Side-chain changes in an antibody Fv against Pelosinus PtsI

The target was enzyme I of the phosphotransferase system (PtsI) from Pelosinus.

Target sequence: MKSDGLAGGDGITIASGSIMSQNAKEKNRFLAAQQAAEAEITILQQLNGKDSEAEVLAVYKELVSARSLSNSIVTFINQNFASAETAVEHTVDEIISMLILLENDYMLQRAVNIEEIGNRLLHHLQRPES

Starting Fv, with heavy (HC) and light (LC) chains each numbered sequentially: VH: QVQLQQSGAELSKPGASVKMSCKASGYTFTNFMMHWIKQRPGQGLEWIGYINPARGSTEYNQNFKDKATLTADKSSSTAYMELSSLTSEDSAVYYCARDNLGLDYWGQGTTLTVSS VL: DIQLTQSPSSLAVSAGDNVTMSCKSSQSLLLPKNFLELLAWYQQKPGQSPKLLIYWASSRYSGVPDRFTGSGSGTDFTLTISRVQVEDLAIYYCHQSFSGHTFGGGTKLEIK

Folding the sequences together gives this model.
Amino acid sequence: MKSDGLAGGDGITIASGSIMSQNAKEKNRFLAAQQAAEAEITILQQLNGKDSEAEVLAVYKELVSARSLSNSIVTFINQNFASAETAVEHTVDEIISMLILLENDYMLQRAVNIEEIGNRLLHHLQRPES
Amino acid sequence: QVQLQQSGAELSKPGASVKMSCKASGYTFTNFMMHWIKQRPGQGLEWIGYINPARGSTEYNQNFKDKATLTADKSSSTAYMELSSLTSEDSAVYYCARDNLGLDYWGQGTTLTVSS
Amino acid sequence: DIQLTQSPSSLAVSAGDNVTMSCKSSQSLLLPKNFLELLAWYQQKPGQSPKLLIYWASSRYSGVPDRFTGSGSGTDFTLTISRVQVEDLAIYYCHQSFSGHTFGGGTKLEIK
Repeated sequence: MKSDGLAGGDGITIASGSIMSQNAKEKNRFLAAQQAAEAEITILQQLNGKDSEAEVLAVYKELVSARSLSNSIVTFINQNFASAETAVEHTVDEIISMLILLENDYMLQRAVNIEEIGNRLLHHLQRPES
Repeated sequence: QVQLQQSGAELSKPGASVKMSCKASGYTFTNFMMHWIKQRPGQGLEWIGYINPARGSTEYNQNFKDKATLTADKSSSTAYMELSSLTSEDSAVYYCARDNLGLDYWGQGTTLTVSS
Repeated sequence: DIQLTQSPSSLAVSAGDNVTMSCKSSQSLLLPKNFLELLAWYQQKPGQSPKLLIYWASSRYSGVPDRFTGSGSGTDFTLTISRVQVEDLAIYYCHQSFSGHTFGGGTKLEIK
């Protein structure tokens, strides 16, 4: 247990420990949303069985849990002191923008896939349960 | 279960055209791109192109733009490839393959032999 | 056009060995922010259609044994097969989907 003499600096964020704690908090919010989205997709796969919906959901499951996506979002949080929401939006939008510039149906379909996982992550960041 | 059933072997003469089919079942045909791949005997895989079955749009390998034509029939869940102005260089096995997490399901292949 | 160069063109090993094969791309296959590498690996056994092993450079397709490992980034990619089995006799192809679509020339694996 930390026995610090921190007096209530309510609403005040000081560099050092407070900023690092906020980045860790936002990282944990993102990781929790990622796990929740993956779990939700897994349940939807089970409900849809072997039909084409389940196979599209397999793509979303792999994208939302991709380690490279997690690393990019966490890096953005740490480097920019960003909220999890902002980090997800920025990362997803940058990838989508590059895919759209290629101007073919193959890459547009990939962009739709990535947009969908972004929306699922944001949903879990902004709504604990309705 | 996902299956891609391709049409049977073809024997053709130089200068003719041939149209082969790839019937999809076990999934929603219009949700996934369909690719076509060529493999000459004893050689590697060569990408021909893909079709978006929902829109009918295509992308071709430049080497095949004047050789192959890809179409799809949504009502029968069938993709087609027509090869024109056949030469002996067109003798190969031709595969259709569904694009999802990579080319995850492949047809059994259609063998085309072009001989005089 | 993106070219994929595979090496070696062939190799022969004993069952139980570990093997490594290379795929080199003429251009980077990495989406921005190191998001995804658009490279896949396929196995083609004699007389069969190709089968997907690895997608996005390192993700193992469903049902593929964990002895198959994809790695690499940018332009240099590797398929490693640990504890090679007799049934792994095949030609292995890499494939890129970043710009156009290209297959490498293949690496033939023989088991003694």

All structures and binding outcomes described here were predicted by computation, and none was measured.

Trial 1. LC p.His101Phe was expected to leave affinity about the same, so the starting design remained the reference. Histidine and phenylalanine at this CDR-L3 position both lay against target Tyr106, suggesting that the contact did not need the polar nitrogens of the imidazole ring.

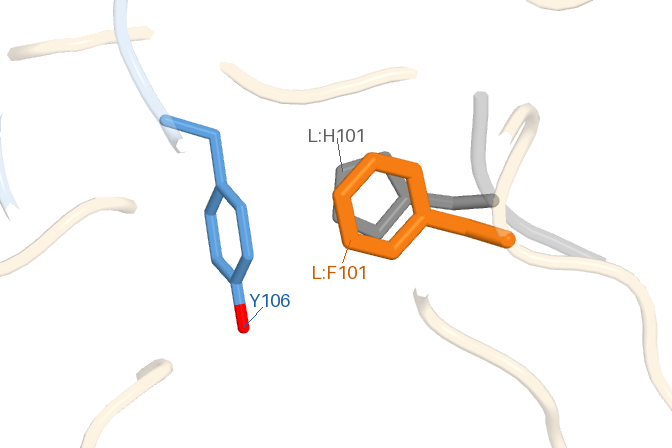
LC p.His101Phe beside target Tyr106, with the old side chain gray, the new one orange and the target residue blue. These views use one predicted model apiece and draw its polar contacts as dashes; the discussion ignores those that don't recur across predictions.

Trial 2. HC p.Tyr27Phe/p.Tyr50Leu/p.Asp99Leu was expected to reduce affinity and was not kept. In CDR-H2, HC Tyr50 had packed against target Tyr106 and hydrogen-bonded to its backbone, whereas leucine, lacking both ring and hydroxyl, only grazed target Asp105. The salt bridge from HC Arg55 to Asp105 also disappeared. HC Leu99 still met Tyr106 and HC Phe27 stayed peripheral, making HC position 50 a plausible but unproven source of the loss.

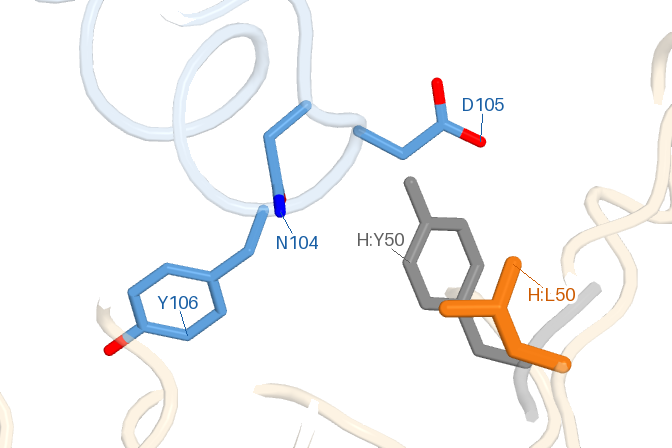
HC p.Tyr50Leu with target Asn104, Asp105 and Tyr106.

Trial 3. With HC p.Asn100Leu, the Fv was expected to be a weaker binder, and the reference stood. In CDR-H3, HC Asn100 had hydrogen-bonded through its backbone to target Arg110. The variant could not be placed reliably on the target, so its contacts offered no explanation.

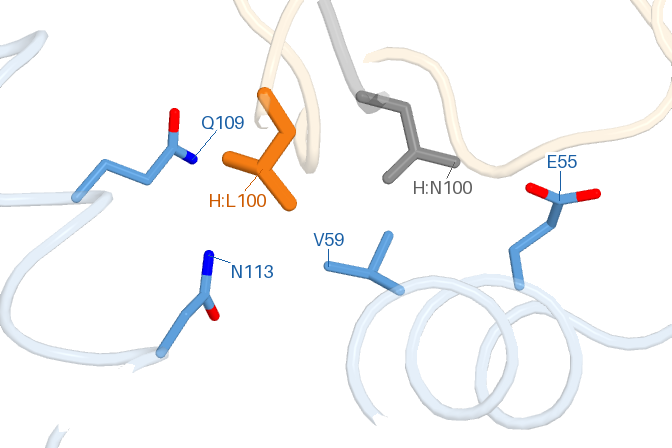
HC p.Asn100Leu with target Glu55, Val59, Gln109 and Asn113.

Trial 4. HC p.Asn31Asp/p.Asn100Leu with LC p.His101Phe was expected to enhance affinity, and this design became the reference. HC Leu100 gave up the backbone bond to target Arg110 and settled against Val59, Gln109 and Asn113. In CDR-H1, HC Asp31 kept its backbone bond to target Gln109 and added contact with Val56, while LC Phe101 stayed on target Tyr106. Better coverage of the nonpolar valines may have outweighed the loss of a salt bridge between LC Lys33 and target Glu94. Neither HC Leu100 nor LC Phe101 had helped alone, and HC Asp31 was not tested separately, so the credit belonged to the combination.

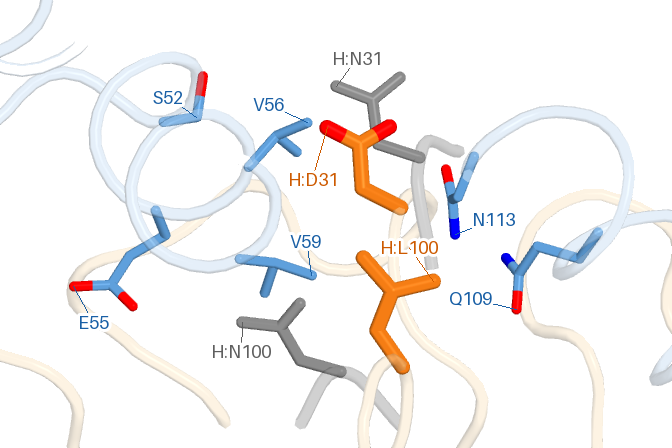
HC p.Asn31Asp/p.Asn100Leu with target Val56, Val59, Gln109 and Asn113.

Trial 5. LC p.Tyr55Phe made little difference to predicted affinity and was not adopted. This framework tyrosine had hydrogen-bonded to the side chain and backbone of target Glu62. Phenylalanine lost those bonds but rested against Glu62 and Ala66. Exposed hydrogen bonds compete with water, which may explain why the hydroxyl was dispensable.

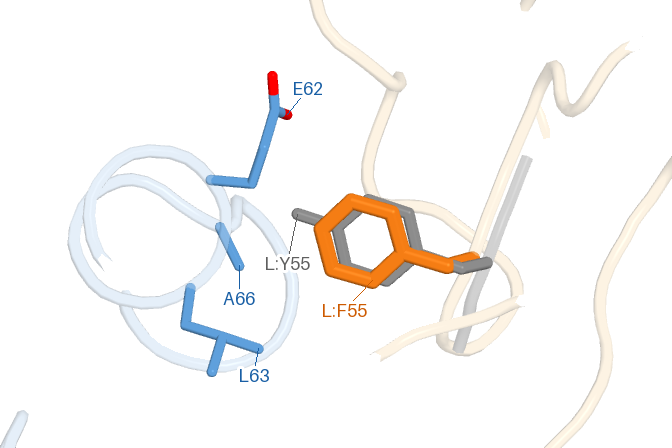
LC p.Tyr55Phe with target Glu62, Leu63 and Ala66.

Trial 6. HC p.Asp99Pro with LC p.Leu36Ile/p.Tyr61Phe was expected to give a far weaker binder and was discarded. In the reference, HC Asp99 hydrogen-bonded to and packed against target Tyr106, LC Leu36 met target Ile95, and LC Tyr61 met target Glu62. No dependable binding geometry emerged for the variant. Proline may have distorted CDR-H3 by restricting its backbone, but the effects of the three changes could not be separated.

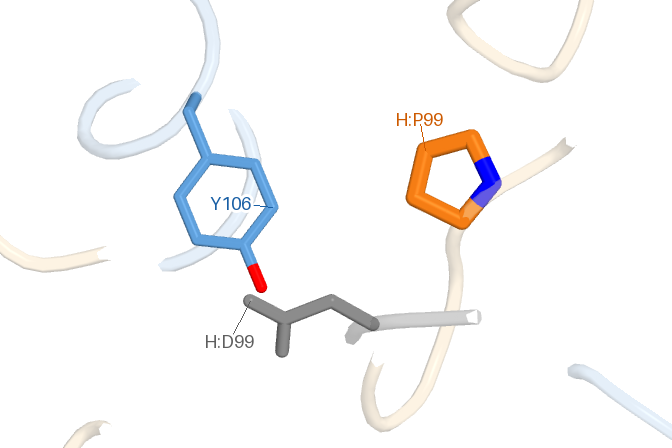
HC p.Asp99Pro beside target Tyr106.

Trial 7. HC p.Met33Phe was expected to enhance affinity and was carried forward. Like methionine, the new CDR-H1 residue contacted target Asp105, Tyr106 and Gln109. Nearby, HC Ser57 gained packing against target Asp105 and HC Leu101 against target Val59, although HC Asp31 lost its backbone bond to Gln109. A broad, rigid ring probably fitted this surface better than a flexible thioether chain.

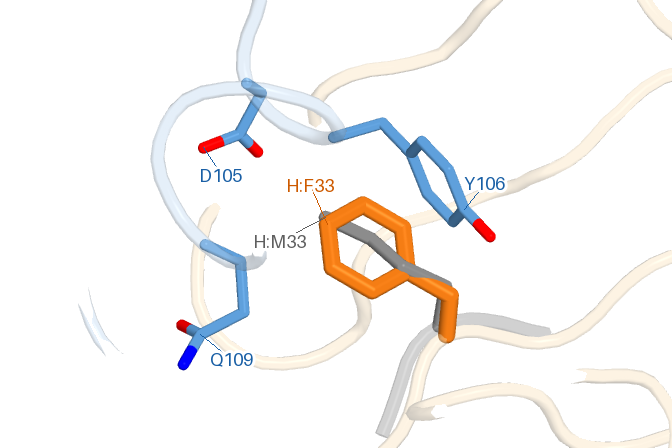
HC p.Met33Phe with target Asp105, Tyr106 and Gln109.

Trial 8. HC p.Arg98Asp was expected to reduce affinity sharply and was rejected. At the base of CDR-H3, arginine had formed a salt bridge with target Glu55, whereas the shorter aspartate found no lasting partner. The likely cause was the exchange of a complementary charge for a like one near that glutamate. A new salt bridge between HC Asp99 and target Arg110 did not compensate.

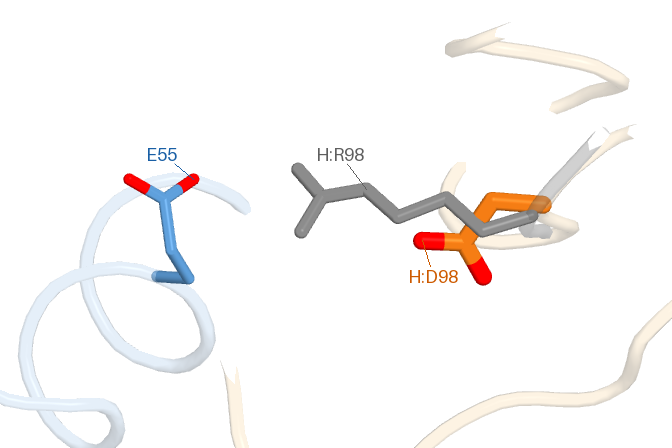
HC p.Arg98Asp beside target Glu55.

Trial 9. The design carrying HC p.Leu100Glu and LC p.Phe35Asn/p.Ser59Thr was expected to be a much weaker binder, leaving the reference in place. HC Glu100 lost contact with target Gln109 and set a charged side chain against nonpolar Val59. In CDR-L1, LC Asn35 only brushed target Ser72, on which phenylalanine had rested. LC Thr59 preserved hydrogen bonding to target Ser68, though not to the Arg67 backbone. The cost of stripping water from a carboxylate and the loss of aromatic packing could both have contributed.

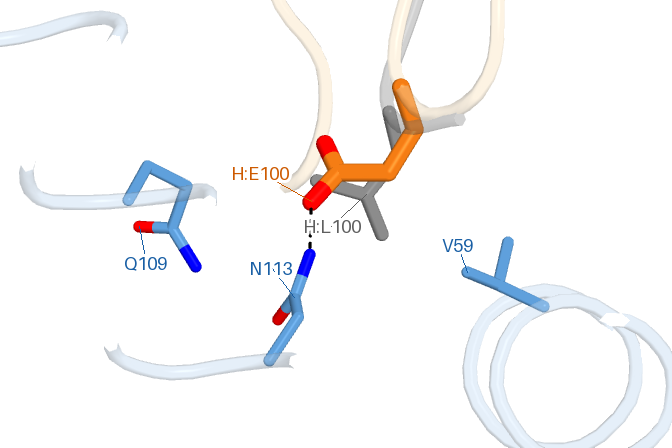
HC p.Leu100Glu with target Val59, Gln109 and Asn113.

Trial 10. LC p.Phe98Leu was expected to make a stronger binder, which became the reference. At this CDR-L3 position, phenylalanine had made only glancing contact with target Met107, and leucine lay just as lightly against Leu102 and Met107. Elsewhere, HC Leu100 gained contact with target Val56. The local contacts did not explain the improvement, which may have been indirect.

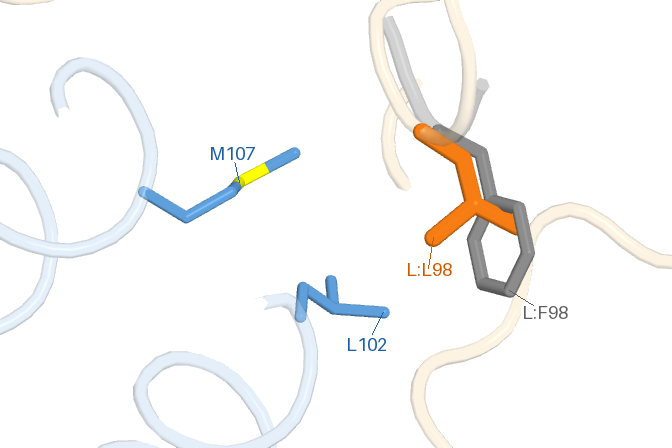
LC p.Phe98Leu with target Leu102 and Met107.

Trial 11. After LC p.Glu37Asp, expected affinity was essentially unchanged, and glutamate was retained. Neither residue at this CDR-L1 position engaged the target consistently, so shortening the side chain while keeping its charge presumably disturbed little.

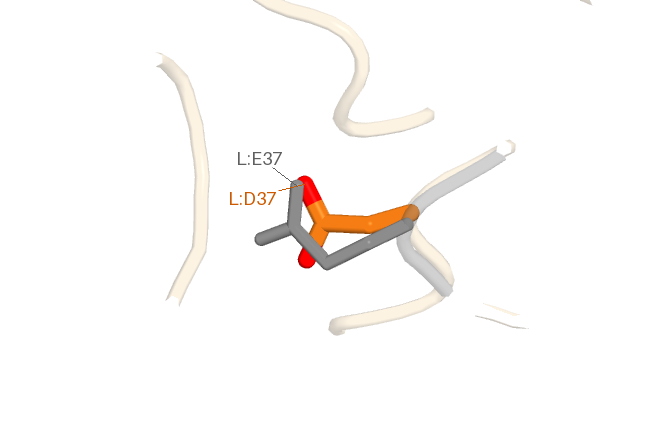
LC p.Glu37Asp, with no target residue near enough to be drawn.

Trial 12. HC p.Leu101Phe with LC p.Phe35Asn/p.Ser62Trp was expected to reduce affinity and was set aside. In CDR-H3, HC Leu101 had covered target Val59, Glu62 and Leu63. The larger ring kept Leu63 but otherwise faced Arg110, Asn113 and Ile114, and neighbouring HC Leu100 lost target Val56 and Gln109. LC Asn35 again scarcely reached target Ser72, while LC Trp62 kept the backbone bond to target Glu62 without the bond from the serine hydroxyl. This trial alone could not apportion the loss.

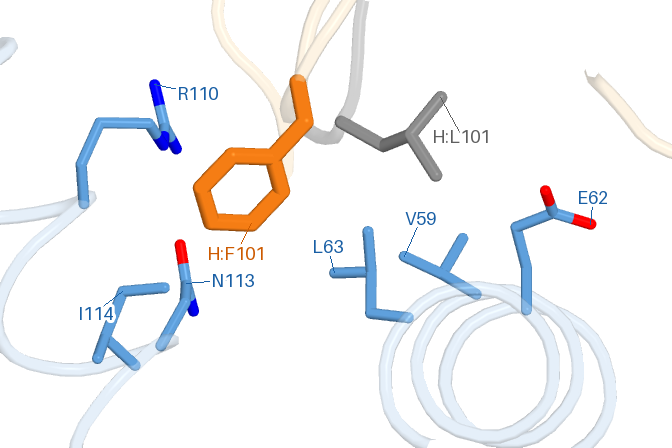
HC p.Leu101Phe with target Val59, Glu62, Leu63, Arg110, Asn113 and Ile114.

Trial 13. HC p.Tyr27Leu/p.Phe32Val/p.Phe33Ile was expected to reduce affinity greatly and was not kept. These CDR-H1 rings had together spanned target Glu55, Val56, Val59, Asp105, Tyr106 and Gln109. Afterwards, HC Leu27 merely skimmed the target, HC Val32 had no persistent contact, and HC Ile33 retained only Asp105. HC Asp99 also lost its hydrogen bond to Tyr106. The smaller aliphatic side chains apparently could not supply the reach and surface of the aromatic set.

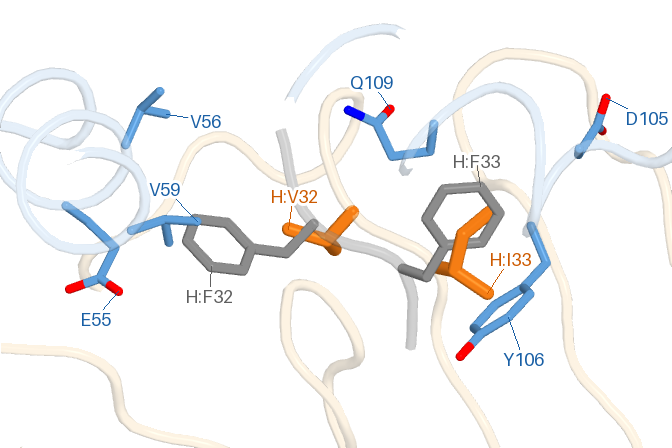
HC p.Phe32Val/p.Phe33Ile with target Glu55, Val56, Val59, Asp105, Tyr106 and Gln109.

Trial 14. Combining HC p.Asp104Tyr with LC p.Ser62Asn/p.Leu98Ile gave a design expected to be a weaker binder, and the reference was retained. In CDR-L2, LC Asn62 lost the hydrogen bonds that serine had made to target Glu62. LC Ile98 remained marginal, and neither residue at HC position 104 held a contact. The Fv also shifted on the target, with HC Val2 and HC Tyr27 leaving target Glu55 and HC Asp31 leaving target Val56. No single change could be assigned the movement or the outcome.

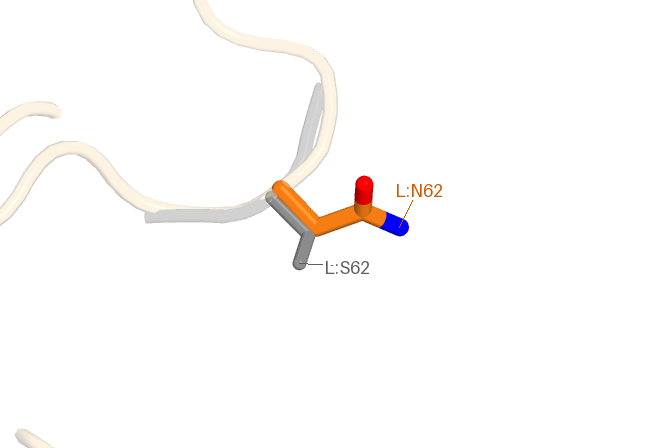
LC p.Ser62Asn, with the old binder superimposed on the new pose and no target residue near enough to be drawn.

Trial 15. HC p.Ser57Val was expected to be roughly neutral for affinity and was not adopted. Valine at this CDR-H2 position preserved packing against target Asp105 but could not donate the serine's hydrogen bond. That bond may have been redundant, since HC Asn52 and HC Arg55 also gave Asp105 polar partners in the reference.

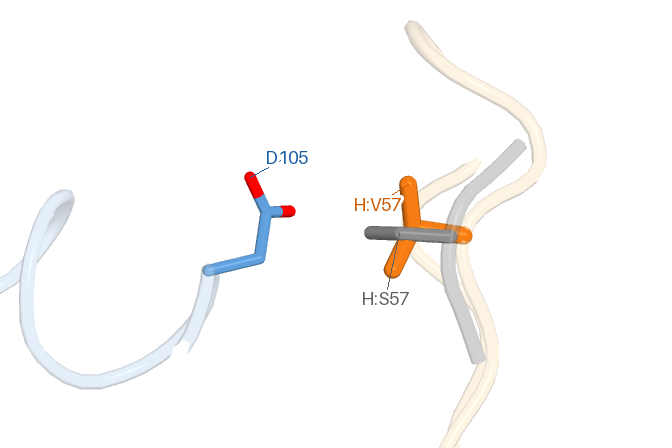
HC p.Ser57Val beside target Asp105.

Trial 16. HC p.Leu101Phe alone was expected to reduce affinity, so leucine stayed. As in trial 12, the ring exchanged target Val59 and Glu62 for Arg110, Asn113 and Ile114, and HC Leu100 lost target Val56 and Gln109. HC Asp104 also came close to the like charge of target Glu55. The extra bulk thus appeared sufficient to unsettle CDR-H3 packing without any accompanying LC change.

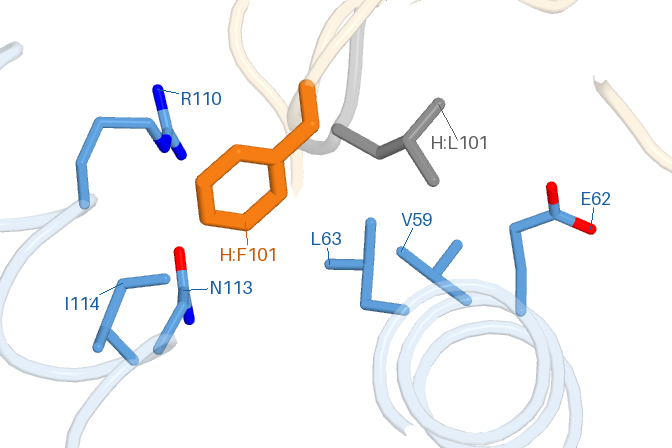
HC p.Leu101Phe among target Val59, Glu62, Leu63, Arg110, Asn113 and Ile114.

The best design was the reference established in trial 10, carrying HC p.Asn31Asp/p.Met33Phe/p.Asn100Leu and LC p.Phe98Leu/p.His101Phe. Its interface was predicted with confidence, and it was expected to be a far stronger binder than the starting Fv.

Final sequence: VH: QVQLQQSGAELSKPGASVKMSCKASGYTFTDFFMHWIKQRPGQGLEWIGYINPARGSTEYNQNFKDKATLTADKSSSTAYMELSSLTSEDSAVYYCARDLLGLDYWGQGTTLTVSS VL: DIQLTQSPSSLAVSAGDNVTMSCKSSQSLLLPKNFLELLAWYQQKPGQSPKLLIYWASSRYSGVPDRFTGSGSGTDFTLTISRVQVEDLAIYYCHQSLSGFTFGGGTKLEIK

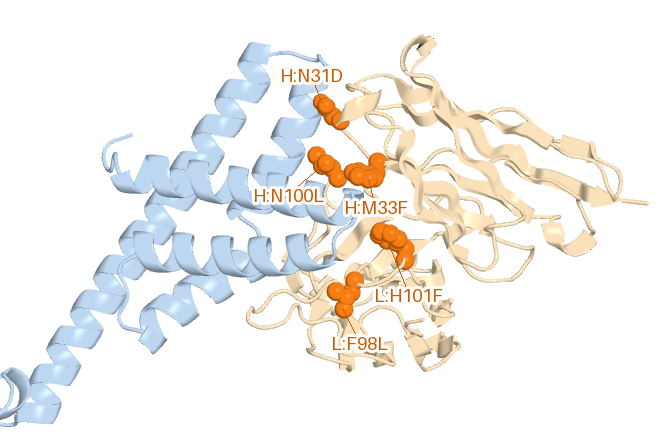
The final complex, with the target pale blue, the binder pale orange and side chains that differ from the start shown as orange spheres.

Overall, the predictions favored close nonpolar packing across the helical target surfaces at Glu55 to Leu63 and Asp105 to Ile114. Aromatic residues suited CDR-H1, with HC Phe32 over target Val56 and Val59 and, most clearly, HC Phe33 against target Asp105, Tyr106 and Gln109. Leucine suited HC position 101, and suited HC position 100 when accompanied by HC Asp31 and LC Phe101. At the rim, leucine was preferred to phenylalanine at LC position 98.

Among the polar contacts, the predictions most clearly favored a positive side chain at HC position 98, opposite target Glu55. The best design also paired HC Arg55 with target Asp105, HC Asp99 with target Tyr106 and LC Ser62 with target Glu62, although none was tested alone. The hydroxyls of LC Tyr55 and HC Ser57 were each dispensable. The predictions disfavored charge reversal at HC position 98 and a phenyl ring at HC position 101. On the less direct evidence of combined changes, they also argued against smaller aliphatic replacements for the CDR-H1 rings or HC Tyr50, proline at HC position 99, glutamate at HC position 100 and asparagine at LC position 35.